Designing a minibinder against a Paenibacillus RidA family protein

The target is a RidA family protein from Paenibacillus, or possibly one domain of it: MTNKTSLPFSLSSRLGSAVYVSGQVGLDPVSGAVVGPTLEEQTVQTMRNIQSILKGEGLDFSDVKKVSVYLIKREFFDEFNEIYVRYFEEPYPARTTIYCDLNYDLLVEIDVVAESNEHAQRCSASG

The starting binder is: SKREEAHRGLTEGERRLVDKAFAVFKRLFAEGRERGLRVVEVYSPWFRWLKENAGDLYVKIFDAARILILAFLEEERRRAQQ

Co-folded model of the target and the binder:
Amino acid sequence: MTNKTSLPFSLSSRLGSAVYVSGQVGLDPVSGAVVGPTLEEQTVQTMRNIQSILKGEGLDFSDVKKVSVYLIKREFFDEFNEIYVRYFEEPYPARTTIYCDLNYDLLVEIDVVAESNEHAQRCSASG
Amino acid sequence: SKREEAHRGLTEGERRLVDKAFAVFKRLFAEGRERGLRVVEVYSPWFRWLKENAGDLYVKIFDAARILILAFLEEERRRAQQ
């Protein structure tokens, strides 16, 4: 049995209306396997993992306001964007993209910050 | 069989390389389990082995070995539930 408290971070965390999602990578959440060797396979799974976490918070990609993208090499920029654009509509969230080593020699990691609208609708009444 | 599926469309040399890649994964997995490693932690040394041994065939060999690795990991998960 895996000890779920062995790593010192949460899948997501809340601050007011903001939901911060920890960096996700191209791993199958059941088996722990790397889903495939290509940027497309890893990015698609990364987005599925983010979506699952957002859904657990009652949110979806349309609620995302900031995206941080970590790519293992610069040559992936254009291919990544062609995949990335499938998940968002204009106006796009703010984004930072950097190039760095990633854990376990994976190709892509993504974190997001999303806004929960449940607080925004009622705040005017408390005035 | 999963081995037949993984070998489909491969040359004899590629089939041997897939079998070796899978064997290396199993060895790294067993060693990692003794050390308390998570599955993902086995992949870094396995990627290094693939780059050193498959060269420009890296993607092809990964894809074929993945068939065997996923079946293996599923069986290991089932055993852990017993």

All structures and effects on binding come from computation, and none is measured by experiment.

1. The first variant is R38→M, in a binder loop where the arginine rests against target L7 and hydrogen-bonds to target Y104. Is it an upgrade over the starting sequence? No, it is predicted to be a large downgrade, and the binder can no longer be placed reliably. Methionine cannot make arginine's hydrogen bond, which may matter in this particular sequence, although one variant cannot establish that as the cause.

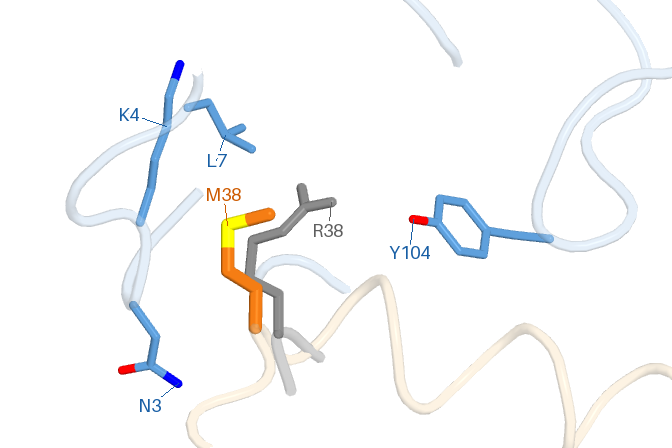
R38→M beside target N3, K4, L7 and Y104, with the old side chain in gray, the new one in orange and target residues in blue. The close-ups each come from a single predicted structure, whose polar contacts are dashed; the text counts only contacts that most of the models share.

2. V40, in the binder's third helix, nestles against target L27 and Y104. Does V40→Q reduce affinity? Yes, predicted affinity falls sharply, and no dependable binding arrangement emerges. A leucine and a tyrosine ring offer a largely nonpolar surface that suits a compact valine. Glutamine is longer, and its amide probably finds no good hydrogen-bonding partner there.

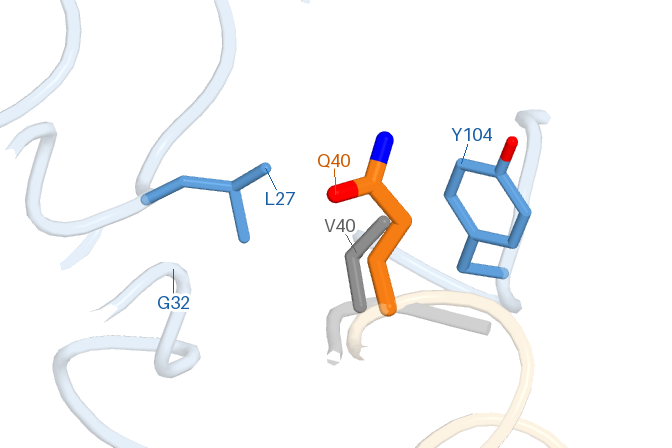
V40→Q laid over the parent's pose, with target L27, G32 and Y104.

3. Farther along that helix, binder F47 lies against target V34 and D105. What is the call on F47→Y: keep, cut or indifferent? Cut, since modelled binding is far worse and the binder's position becomes uncertain. Tyrosine adds only a hydroxyl, so there may be no room at the tip of the rigid ring, or the polar group may be costly to bury.

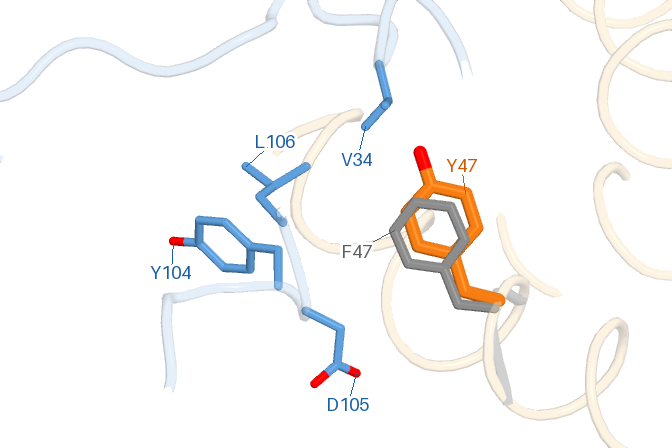
F47→Y superimposed on the parent's pose, near target V34, Y104, D105 and L106.

4. Binder S44, also in the third helix, touches target Y104 and hydrogen-bonds to target D105. Would S44→L hurt the binder's grip? Yes, the grip is expected to weaken greatly, with no convincing complex formed. Leucine has no hydroxyl to offer the aspartate, and its bulk probably crowds a space that serine fits.

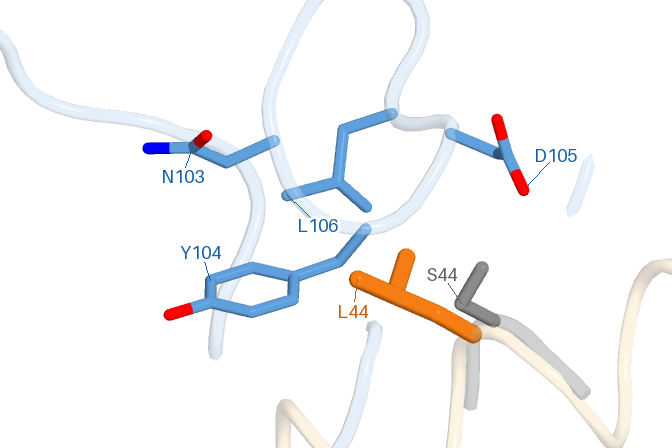
S44→L placed on the parent's pose, with target N103, Y104, D105 and L106.

5. L70, in the binder's fourth helix, only grazes target S31 and A33. Does L70→I make a better, worse or equivalent binder? A much worse one by prediction, with no settled placement on the target. Such faint contacts do not explain the loss. Isoleucine branches closer to the backbone and suits helices less well than leucine, so the trouble could lie within the binder.

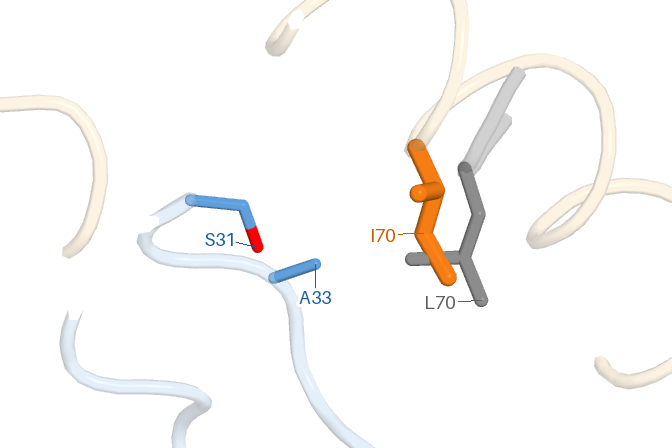
L70→I next to target S31 and A33.

6. R66, in the binder's fourth helix, leans on target V35, hydrogen-bonds to its backbone and forms a salt bridge with target E41. Is R66→V an upgrade over the parent sequence? No, it is a steep computed downgrade that leaves the binding geometry unresolved. Valine is short and uncharged and can make neither polar interaction, which probably accounts for the loss.

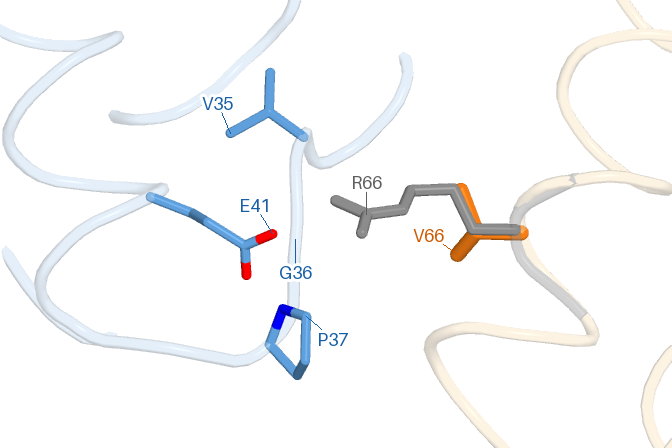
R66→V overlaid on the parent's pose, with target V35, G36, P37 and E41.

7. The binder has its own E41, in the third helix, where it sits against target Y104. Does E41→K reduce affinity? Yes, modelled affinity drops heavily, and the binder finds no reliable position. Lysine also has methylene groups to lay against a ring, so that contact alone does not explain the result. Glutamate's negative charge may help in an already lysine- and arginine-rich binder.

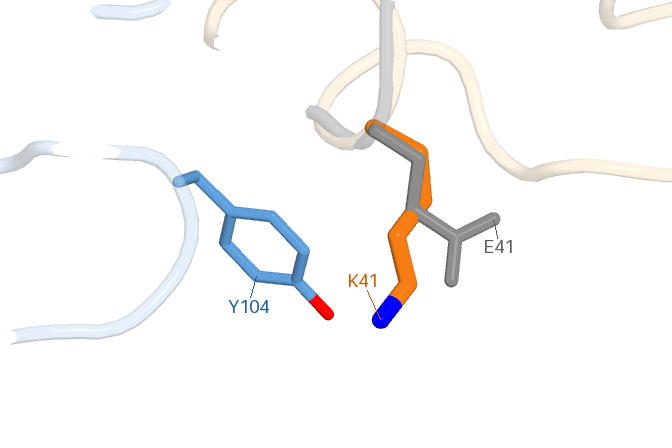
Binder E41→K laid over the parent's pose, beside target Y104.

8. The next mutation, R66→F, again replaces the binder arginine that engages target V35 and E41. Keep, cut or indifferent? Cut, because predicted binding is far poorer and no trustworthy complex appears. With a small and a large hydrophobic residue faring alike, the likely need here is arginine's charged, hydrogen-bonding tip, which bulk cannot replace.

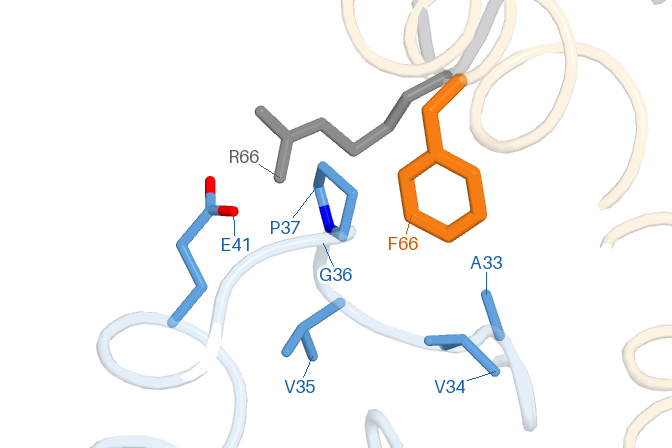
R66→F superimposed on the parent's pose, with target A33, V34, V35, G36, P37 and E41.

9. Binder L37 lies in a loop and has no lasting contact with the target. Would L37→K hurt the grip? No, it is predicted to improve it, and this variant becomes the parent sequence. The lysine makes no steady target contact either, but other binder residues shift: R38 gains a contact with target T5, R66 stops leaning on target V35 while keeping its polar interactions, and L73 eases away from target A33. The benefit thus seems indirect, perhaps from a change in how the loop sits.

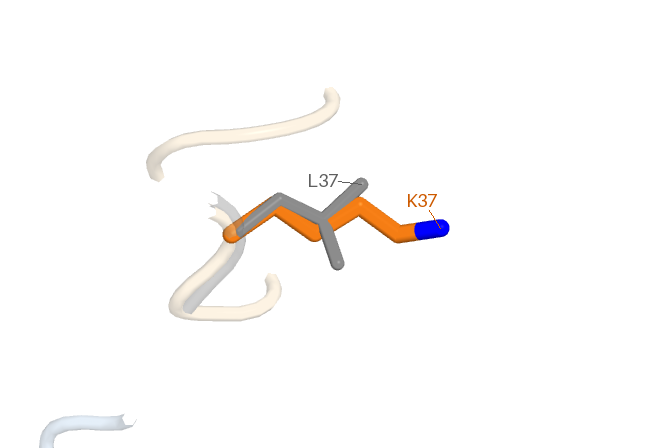
L37→K, with no target residue close enough to be drawn.

10. In the new parent, L73 of the binder's fourth helix just brushes target S31 and A33. Is L73→Y better, worse or equivalent? It is computed to be far worse, and the binder's placement becomes doubtful. There is little contact to lose, so the larger ring may instead obstruct the target's loop or disturb the binder's own packing.

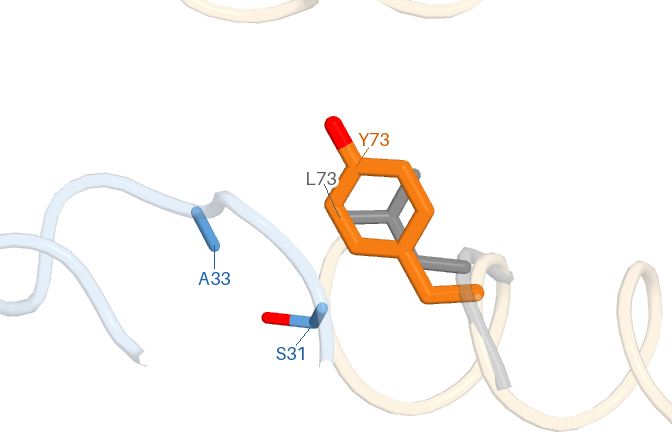
L73→Y placed on the parent's pose, near target S31 and A33.

11. Binder E41 still rests against target Y104. Is E41→Y an upgrade? No, it is a predicted downgrade, though a milder one than lysine gave in the earlier parent. The new tyrosine also touches target Y104, while binder R38 loses its contact with target T5. Bringing two rings together evidently does not pay here. Both replacements remove a negative charge, which suggests, without proving, that the charge is useful.

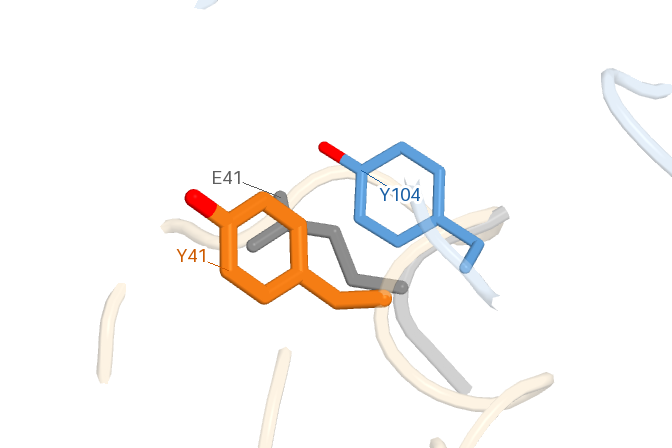
Binder E41→Y beside target Y104.

12. Now R38→M is made with K37 next door, in a parent whose R38 touches target T5 and L7 and hydrogen-bonds to target Y104. Does it reduce affinity? No, predicted affinity increases, and M38 joins K37 in the parent sequence. Methionine keeps the nonpolar contact with target L7 and gives up those with T5 and Y104, so the hydrogen bond is dispensable here. Only L37→K separates this variant from the first, which shows how much a mutation can depend on its neighbour. The contacts do not explain the reversal, but the loop may do best with one positive and one nonpolar side chain across these positions.

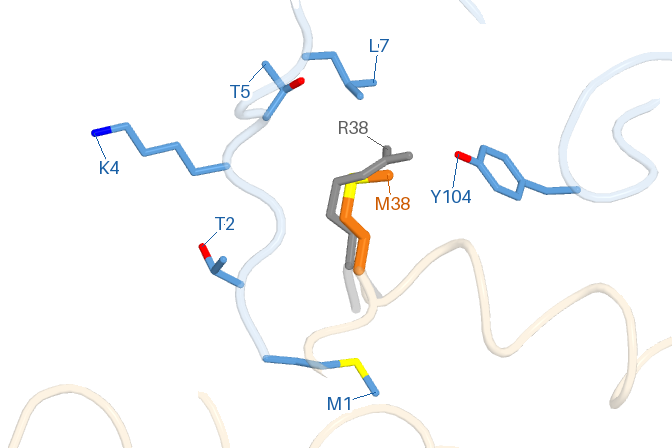
R38→M with target M1, T2, K4, T5, L7 and Y104.

13. V39, at the start of the binder's third helix, fits against target M1 and G32. What is the call on V39→I? Cut, as modelled binding deteriorates badly and no clear docking arrangement remains. Glycine has no side chain, so the valine meets the target's backbone directly, and even one extra carbon may push the surfaces apart.

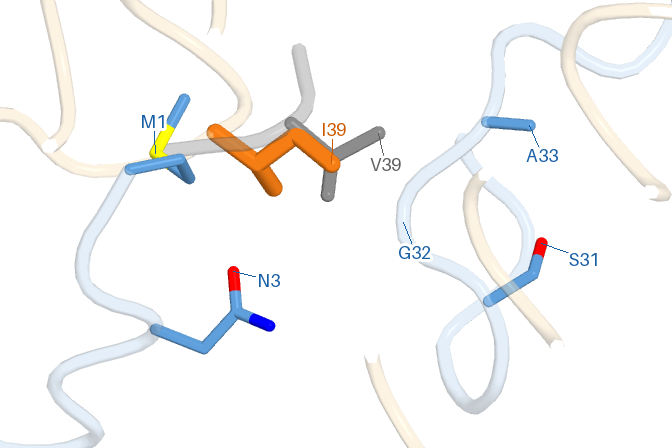
V39→I among target M1, N3, S31, G32 and A33.

14. Binder F47 continues to lie against target V34 and D105. Would F47→M hurt the grip? No, the grip is expected to improve, and M47 is carried forward. Methionine touches the same target residues, so the gain probably comes from fit. Together with the tyrosine result, this suggests a confined site where a flexible nonpolar chain settles more easily than a ring.

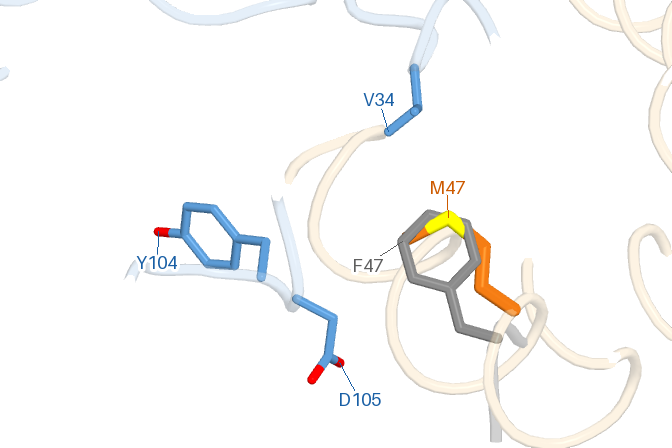
F47→M with target V34, Y104 and D105.

15. R77, late in the binder's fourth helix, makes only glancing contact with target V30. Is R77→Y better, worse or equivalent? It is about equivalent in predicted binding, so the parent keeps its arginine. The tyrosine has no consistent contact with the target, and this position probably lies too near the edge of the interface to matter much.

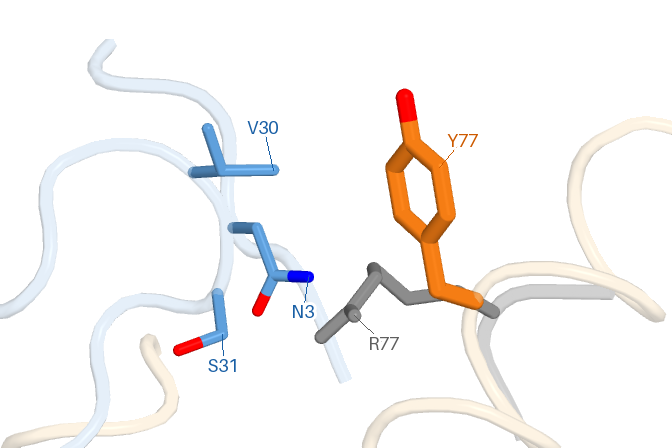
R77→Y near target N3, V30 and S31.

16. Y43, in the binder's third helix, covers target A33 and V34. Is Y43→R an upgrade? No, it is a large predicted downgrade, and the complex cannot be modelled with confidence. A broad ring suits these small hydrophobic residues, whereas arginine would probably bring a charge against them with nothing to balance it.

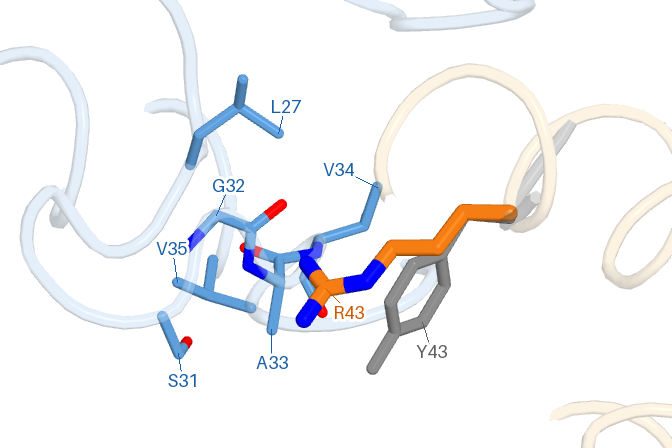
Y43→R overlaid on the parent's pose, with target L27, S31, G32, A33, V34 and V35.

The best design carries L37→K/R38→M/F47→M, has a confidently modelled interface and is predicted to bind far better than the starting sequence: SKREEAHRGLTEGERRLVDKAFAVFKRLFAEGRERGKMVVEVYSPWMRWLKENAGDLYVKIFDAARILILAFLEEERRRAQQ

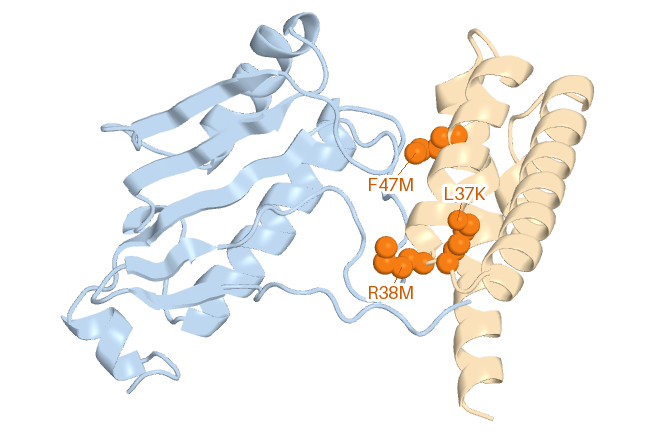
The whole final complex, with the target in pale blue, the binder in pale orange and the side chains that differ from the start as orange spheres.

The predictions favor a binder whose third helix fits closely against the target's loops. They support small nonpolar V39 against target M1 and G32, V40 against target L27 and Y104, aromatic Y43 over target A33 and V34, and flexible M47 against target V34 and D105. Glutamate is the best residue tried at binder position 41, beside target Y104. Binder Y58, V59 and F62 gather around target P37 in the final model, though none is tested by mutation.

The favored polar anchors are small S44, hydrogen-bonded to target D105, and R66, which reaches both the backbone of target V35 and target E41. Binder R48, also untested, forms a salt bridge with target D105 in the final model. In the binder's loop, M38 is favored only alongside K37, and the final model has both meeting target T2, with K37 doing so through its backbone.

The predictions argue against extra bulk at binder positions 39, 44 and 73, the more polar replacements tried at 40, 43 and 47, and hydrophobic substitutes for R66. They also favor keeping L70 despite its faint contacts, while position 77 appears more forgiving.